Side-chain changes in a minibinder against YedY

The starting design is a helical minibinder of 86 residues that lays its second and third helices against YedY, the catalytic subunit of a bacterial sulfoxide reductase. All structures and outcomes here are computed predictions, and none comes from an experiment.

Target sequence: MAVFSRGFGARRRESDPNLPPGQYLTDDFPVLSAGPTPRIDTAEWRFTIRDESGGGASWSWDEFQSLPIEEVNTDIHCVTRWSKLGTTWRGVSLDTLMESVESDAGYAMVHSYGGYTTNLPMEDLLGGKAWVAFEFDGEPLDPEHGGPARLLVPHLYFWKSAKWVRGLVLMDEDEPGFWEQNGYHMHGDPWTEERYW

Starting design: QNVLHMTPKELKAAMLKLIAAEKEYLKNPKLDAEYKRALRKMISTLENLVKEMDENGDDDIINGAKDVTHYIIPLFKQMVKQVEAQ

Backbone model:
Amino acid sequence: MAVFSRGFGARRRESDPNLPPGQYLTDDFPVLSAGPTPRIDTAEWRFTIRDESGGGASWSWDEFQSLPIEEVNTDIHCVTRWSKLGTTWRGVSLDTLMESVESDAGYAMVHSYGGYTTNLPMEDLLGGKAWVAFEFDGEPLDPEHGGPARLLVPHLYFWKSAKWVRGLVLMDEDEPGFWEQNGYHMHGDPWTEERYW
Amino acid sequence: QNVLHMTPKELKAAMLKLIAAEKEYLKNPKLDAEYKRALRKMISTLENLVKEMDENGDDDIINGAKDVTHYIIPLFKQMVKQVEAQ
């Protein structure tokens, strides 16, 4: 059902004040991948935050599931121009996770099972702006969409919402991750069209 | 070089070259069914975009093709890296 190319001409001429520049609405949730979807057994799943000193905090799936869970109603915006409005997620706030970590680092490198990375300033992760999400529209997050859990940073382009998330490495200096090394913007704000460097 | 800065003619040539490389890689005996499915999705996505560009080459279609092609290139490189490390 999802066809990346068919909707460009017809949908992209609509103006919608709720859409960032250059975006079109989609009912689909398209996927392109480098290969097999990672298979992560929740019994072996961990989320780890490492601070600048090599310390930090780590949670098993069961420990993660015992933290305060929030429902998030938000829009998502992909750098390849599709937007999905009114999505519902359940996850744990980065504010909650960072309560166990003492750090004044300004940046984080997000790490995924499967080896992908992306960078984020801490100001985009804290203050009620980001979650580790495990449910989408009332169902467990599908593996191809990042299950069992993904980062959700919905105010930035969706590559910042890393699939199969396994942790953060806190950093004093900003560093590009996999996507940014391949020409994607260091920040990724859809409202100012920060797609590429 | 960078597909984002290409003329429409250069972009189409780069897309066709990428499609050809992906089709050649599809013959690699190291690819299991999941890799083949992902690679075929890349190929069909690019082929559909080339068809749209041929039918209607307005700026919105060209820019969309640039964005999607730019997204696929690192994924294909990552696929090759993963497969060759097996």
């Amino acid at each position: 059902m999802a066809v990346f190319s068919r909707g460009f001409g017809a949908r992209r001429r609509e103006s919608d004040p709720n859409l960032p520049p250059g975006q079109y609405l989609t009912d689909d949730f398209p996927v392109l991948s480098a290969g097999p979807t990672p298979r992560i057994d929740t019994a072996e799943w961990r989320f780890t935050i490492r601070d600048e000193s090599g310390g930090g905090a780590s949670w098993s799936w069961d420990e993660f599931q015992s933290l305060p869970i929030e429902e998030v109603n938000t829009d998502i915006h992909c750098v390849t121009r599709w937007s999905k409005l009114g999505t519902t997620w359940r996850g744990v706030s980065l504010d909650t996770l960072m309560e166990s970590v003492e750090s004044d680092a300004g940046y984080a490198m997000v790490h995924s099972y499967g080896g992908y990375t992306t960078n984020l300033p801490m100001e985009d992760l804290l203050g009620g702006k980001a979650w580790v999400a495990f449910e989408f529209d009332g169902e467990p997050l599908d593996p191809e969409h990042g299950g069992p859990a993904r980062l959700l940073v919905p105010h930035l382009y969706f590559w910042k919402s890393a699939k199969w998330v396994r942790g953060l490495v806190l950093m004093d200096e900003d560093e590009p991750g996999f996507w940014e090394q391949n020409g994607y913007h260091m920040h990724g704000d859809p409202w100012t069209e920060e797609r590429y460097w | 070089q960078n597909v984002l800065h290409m003329t429409p003619k250069e972009l189409k040539a780069a897309m066709l070259k990428l499609i050809a490389a992906e089709k050649e890689y599809l013959k690699n005996p190291k690819l299991d069914a999941e890799y083949k499915r992902a690679l075929r999705k890349m190929i069909s996505t690019l082929e559909n975009l080339v068809k749209e560009m041929d039918e209607n080459g307005d700026d919105d279609i060209i820019n969309g093709a640039k964005d999607v092609t730019h997204y696929i290139i690192p994924l294909f490189k990552q696929m090759v890296k993963q497969v060759e490390a097996q």

The binder's second helix runs along the target loop from Val31 to Pro36 and reaches the target's N-terminal helix. Its third helix meets the same loop, pairs binder Asp67 with target Arg81, and covers an aromatic patch of the target comprising Phe178, Trp179, Tyr184 and Tyr196.

The first trial, N48D, puts a charge on a second-helix asparagine that only grazes target Ser5. The variant performs on a par with the starting design, which remains the working design. The aspartate brushes target Met1 and Ser5, probably too lightly for its charge to matter.

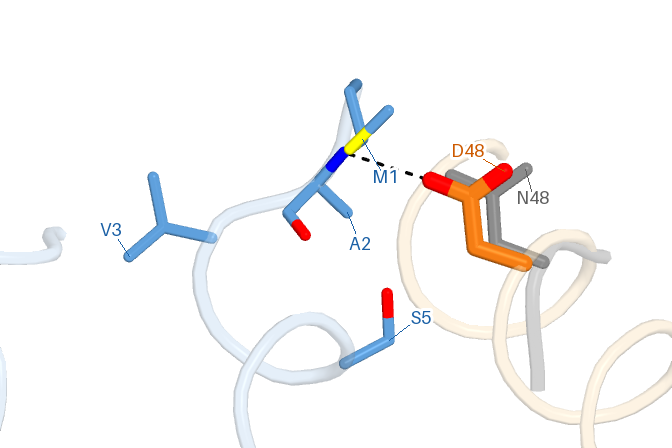
N48D near target Met1, Ala2 and Ser5, with the old side chain in gray, the new one in orange and target residues in blue. In every panel, a dashed line is a polar contact in that particular model; the text counts only contacts that most of the models share.

The second trial is L4Y/K41M. Binder Leu4, in a loop, rests on target Tyr196, while Lys41, in the second helix, lies against target Leu32 and hydrogen-bonds to the backbone of Val31. The pair underperforms by a wide margin in silico and is discarded. The tyrosine still meets Tyr196, but the methionine lies against target Met1 instead of the loop. Losing the hydrogen bond is a plausible cause, although neither mutation is tested alone.

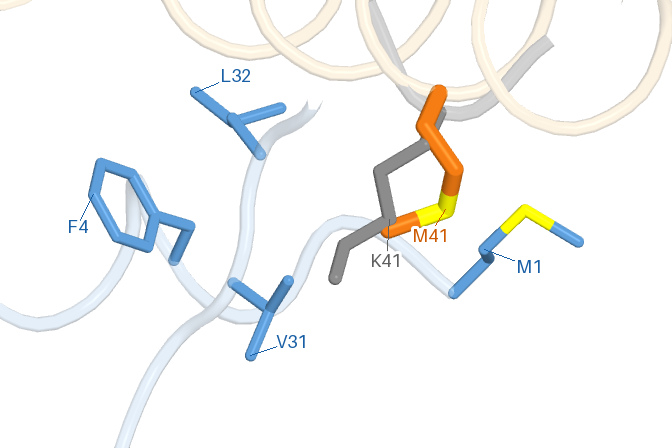
K41M with target Met1, Phe4, Val31 and Leu32.

E34G removes a second-helix side chain that leans on target Pro36 and forms a salt bridge with Arg39. In silico this variant outperforms the working design and replaces it. Glycine only skims target Gly35 and Pro36. Elsewhere, binder Tyr71 gains target Val79, while binder Lys41 and Thr45 lose their packing against target Leu32 and Phe4, respectively. Having no side chain here may let the helix settle more comfortably beside the loop, even at the price of a salt bridge.

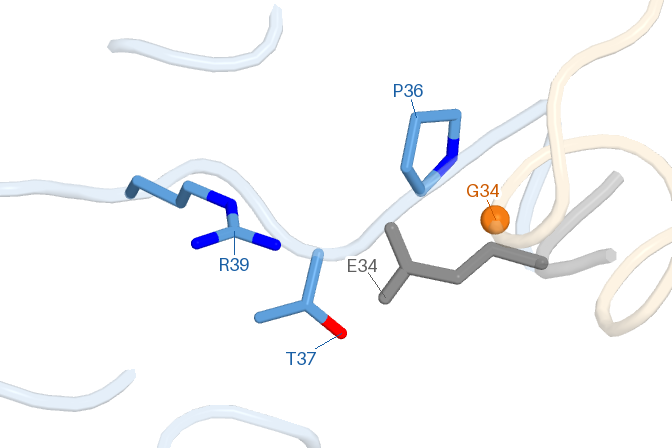
E34G beside target Pro36, Thr37 and Arg39.

In K41F/N48T, the lysine being replaced touches target Met1 and still bonds to the Val31 backbone, whereas the asparagine has no lasting contact. The combination underperforms in silico and is dropped. Phenylalanine packs against target Phe8, Val31 and Leu32, and threonine finds no steady partner. A ring cannot donate the hydrogen bond that lysine does, and added packing may not compensate, though a cost from the threonine cannot be excluded.

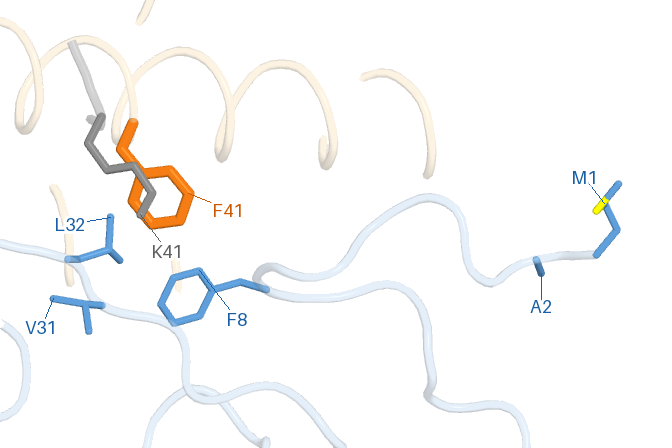
K41F among target Met1, Phe8, Val31 and Leu32.

I61M/H70F alters the third helix, where Ile61 currently has no stable target contact and His70 lies against target Tyr184 and Tyr196. Together the mutations outperform the working design in silico, and both are carried forward. Phe70 keeps the tyrosines and adds target Gly183, while Met61 makes no steady contact in this model. A less polar ring may suit the aromatic patch, but the credit cannot be assigned to either mutation.

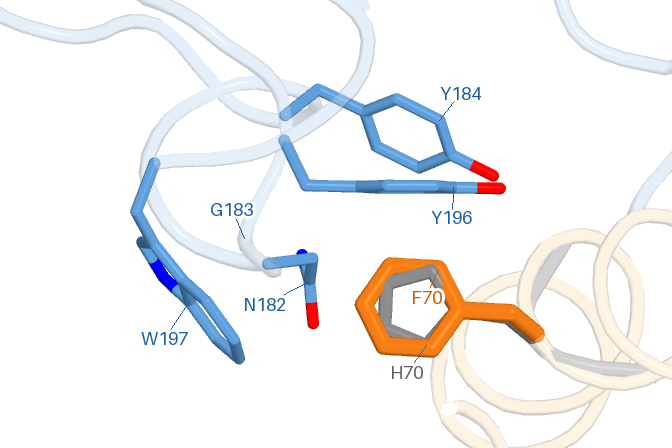
H70F with target Gly183, Tyr184 and Tyr196.

L75F enlarges a third-helix leucine surrounded by target Leu32, Ser33, Ala34, Tyr116 and Trp179. The computed result is about even, so leucine stays. Phenylalanine has the same neighbours, and binder Tyr71 and Pro74 pick up target Phe4 and Phe178, respectively. The site appears to accept either hydrophobic side chain without rewarding extra bulk.

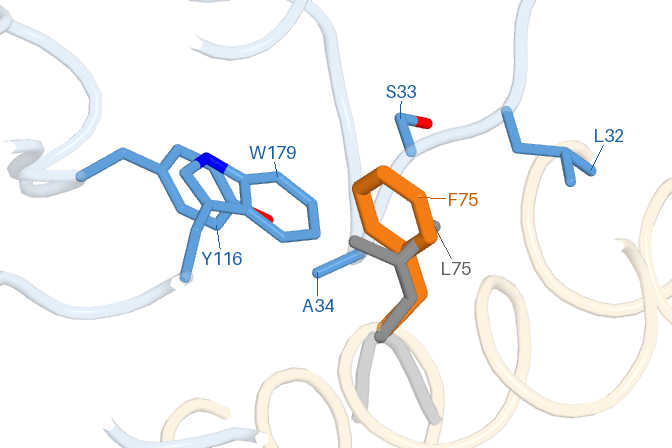
L75F among target Leu32, Ser33, Ala34, Tyr116 and Trp179.

G34F places a ring where the binder's glycine lightly brushes target Gly35 and Pro36. This variant underperforms in silico, and glycine is retained. The phenylalanine rests on Pro36, and new contacts appear along the third helix, including a hydrogen bond from binder Gln82 to the backbone of target Gly114. These gains do not explain the result, but since glycine fares better than both glutamate and phenylalanine, a sizeable side chain here seems unfavorable.

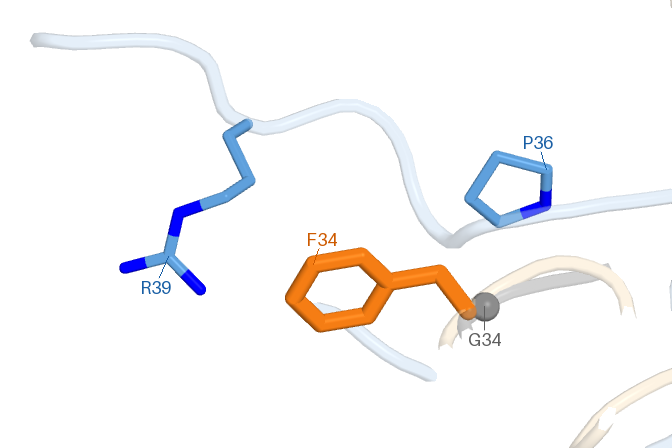
G34F beside target Pro36 and Arg39.

P74Y replaces a proline within the third helix that touches target Asn182. In silico the tyrosine underperforms the proline and is not kept. It reaches target Trp179 as well as Asn182, while neighbouring binder Leu75 loses target Tyr116. The large ring may be awkward to accommodate at this point on the helix.

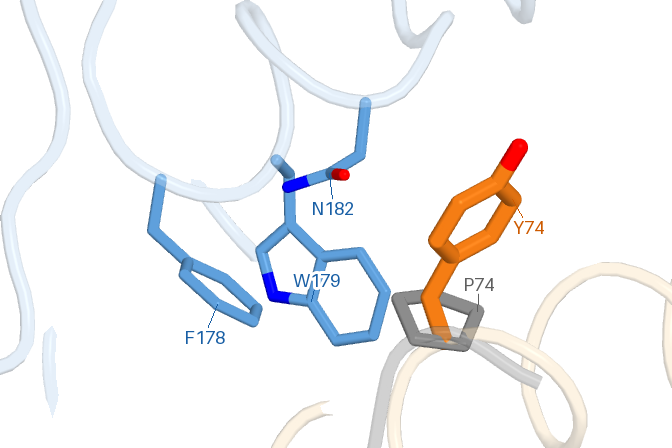
P74Y with target Phe178, Trp179 and Asn182.

F70V shrinks the binder residue that covers target Gly183, Tyr184 and Tyr196. The variant roughly matches the working design, which keeps Phe70. Valine gives up Gly183 but holds both tyrosines, suggesting that nonpolar contact with them is sufficient and a ring is optional.

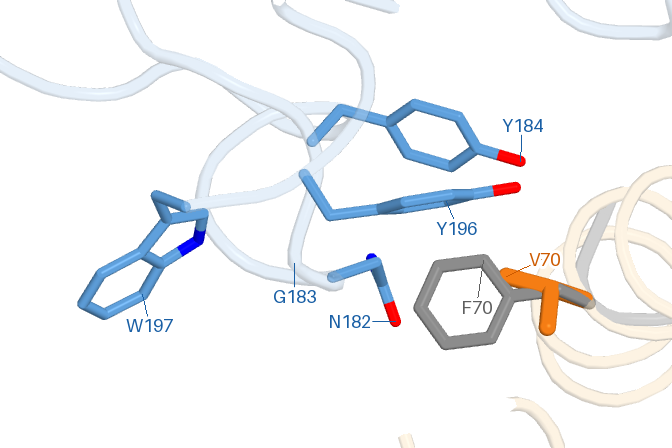
F70V with target Gly183, Tyr184 and Tyr196.

D32M changes an aspartate in a binder loop that just reaches target Pro36. The prediction hardly moves, and the mutation is left behind. Methionine makes no persistent contact, so this position probably lies too far out to contribute.

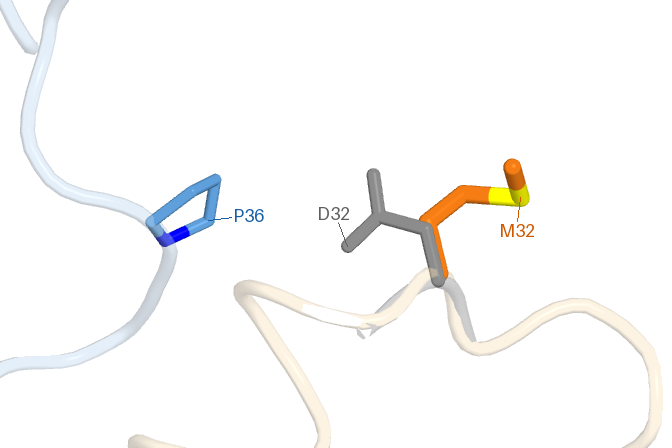
D32M near target Pro36.

L4M/L49F exchanges two binder leucines: Leu4, on target Tyr196, and second-helix Leu49, which has no steady partner in the current model. The double mutant underperforms in silico and is set aside. Methionine preserves the Tyr196 contact, and the new phenylalanine meets target Phe4. The contacts reveal neither the reason for the decline nor the mutation responsible.

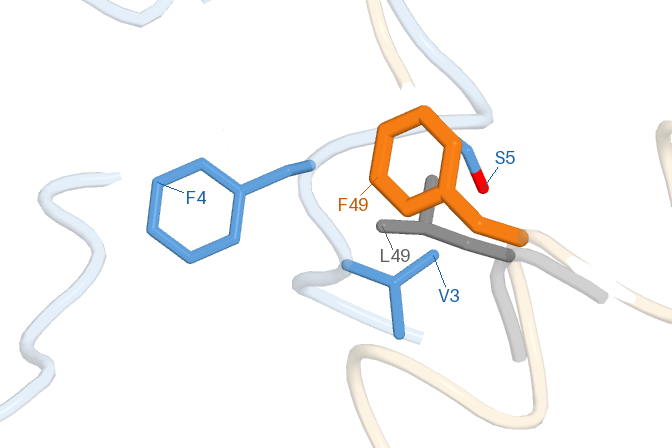
L49F beside target Val3, Phe4 and Ser5.

P74V substitutes a small branched side chain for the binder proline next to target Asn182. Valine outperforms proline in silico and enters the working design. It contacts target Phe178, Trp179 and Asn182, although binder Phe70 loses target Gly183 and binder Leu75 loses target Tyr116. Tyrosine also removes the proline and also costs the Tyr116 contact, so the likelier distinction is that compact valine fits against both aromatic residues.

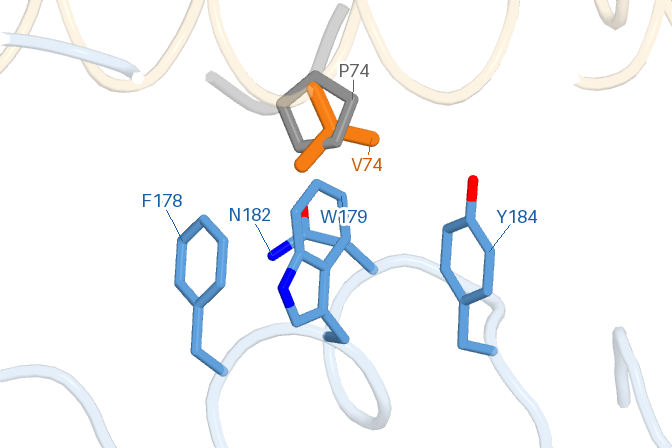
P74V with target Phe178, Trp179, Asn182 and Tyr184.

N63K introduces a positive charge at a third-helix asparagine in glancing contact with target Arg81. Performance in silico is essentially unchanged, and asparagine remains. Lysine is just as loosely engaged with Arg81, which may be why the like charges carry no evident penalty.

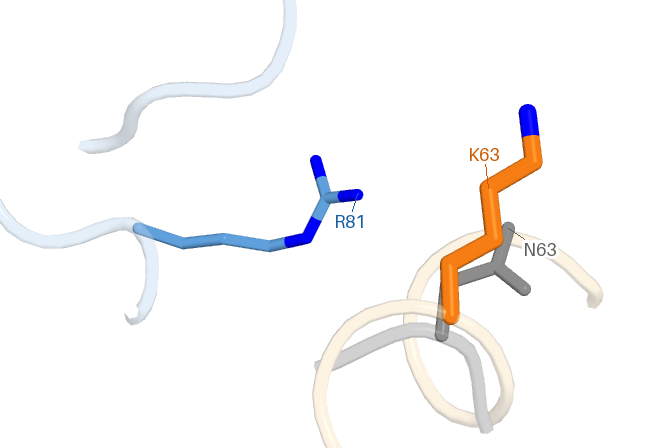
N63K near target Arg81.

Y71L trims a third-helix tyrosine that spans target Leu32, Val79, Thr80 and Trp179. The two designs come out about level, so Tyr71 is kept. Leucine retains only Thr80 and Trp179, while binder Asp67 gains target Thr80 and binder Phe70 regains target Gly183. Either the retained contacts are the important ones, or the nearby gains may offset the losses.

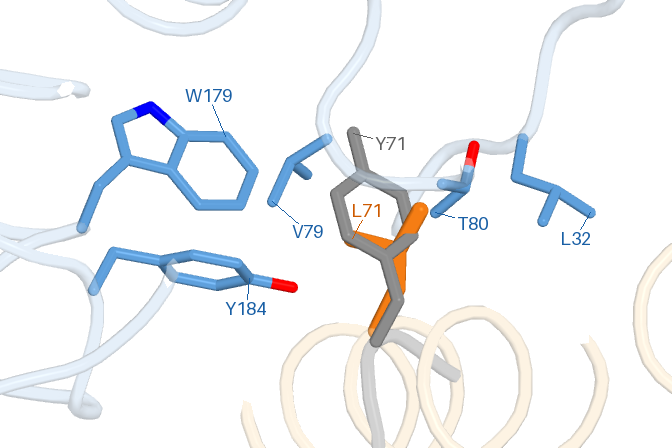
Y71L among target Leu32, Val79, Thr80 and Trp179.

N48W/D67V replaces binder Asn48, which grazes target Met1 and Ala2, and binder Asp67, which forms a salt bridge with target Arg81 and a hydrogen bond with Tyr196. This pair underperforms the working design in silico and is not adopted. Tryptophan lies against target Ala2, Ser5 and Phe8, and valine against target Thr80 and Arg81. Binder Asp60 now bonds with Arg81, and binder Tyr71 loses target Val79. Removing the polar interactions of Asp67 may be the cost, but the bulky tryptophan could also contribute.

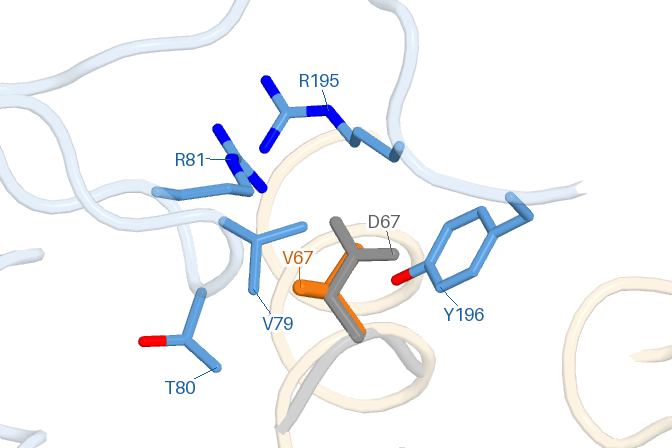
D67V with target Thr80, Arg81 and Tyr196.

The best design overall carries E34G/I61M/H70F/P74V. It far outperforms the starting design in silico, and its interface is predicted with confidence. In the final model, binder Met61 rests on target Phe8.

Final design: QNVLHMTPKELKAAMLKLIAAEKEYLKNPKLDAGYKRALRKMISTLENLVKEMDENGDDDMINGAKDVTFYIIVLFKQMVKQVEAQ

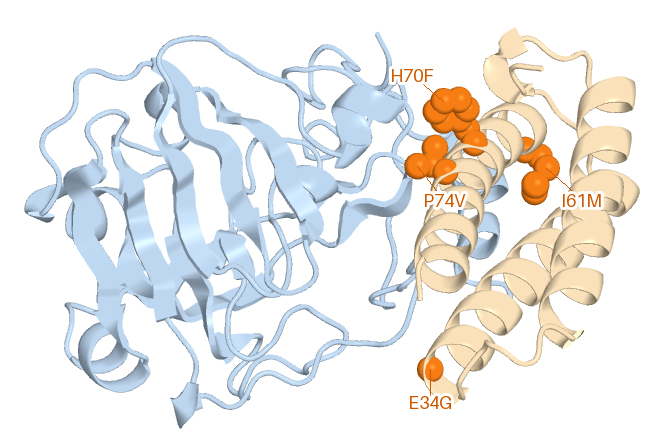
The final complex, with the target in pale blue, the binder in pale orange and side chains that differ from the start as orange spheres.

The predictions favor a binder whose third helix presents a hydrophobic face, through positions 70, 71, 74 and 75, to the target's aromatic patch and the loop around target Leu32. Phenylalanine or valine serves at 70, tyrosine or leucine at 71, and leucine or phenylalanine at 75. Position 74 is more selective, preferring compact valine to proline and especially to tyrosine. On the second helix, glycine is the favored residue at 34, opposite target Pro36.

The predictions also favor keeping binder Lys41 for the backbone of target Val31, and binder Asp67 for target Arg81 and Tyr196, although that evidence comes only from paired mutations. The single changes at peripheral binder positions 32, 48 and 63 make little difference. What the models discourage is bulk at 34 or 74 and, more tentatively, trading well-placed polar interactions at 41 or 67 for extra hydrophobic contact.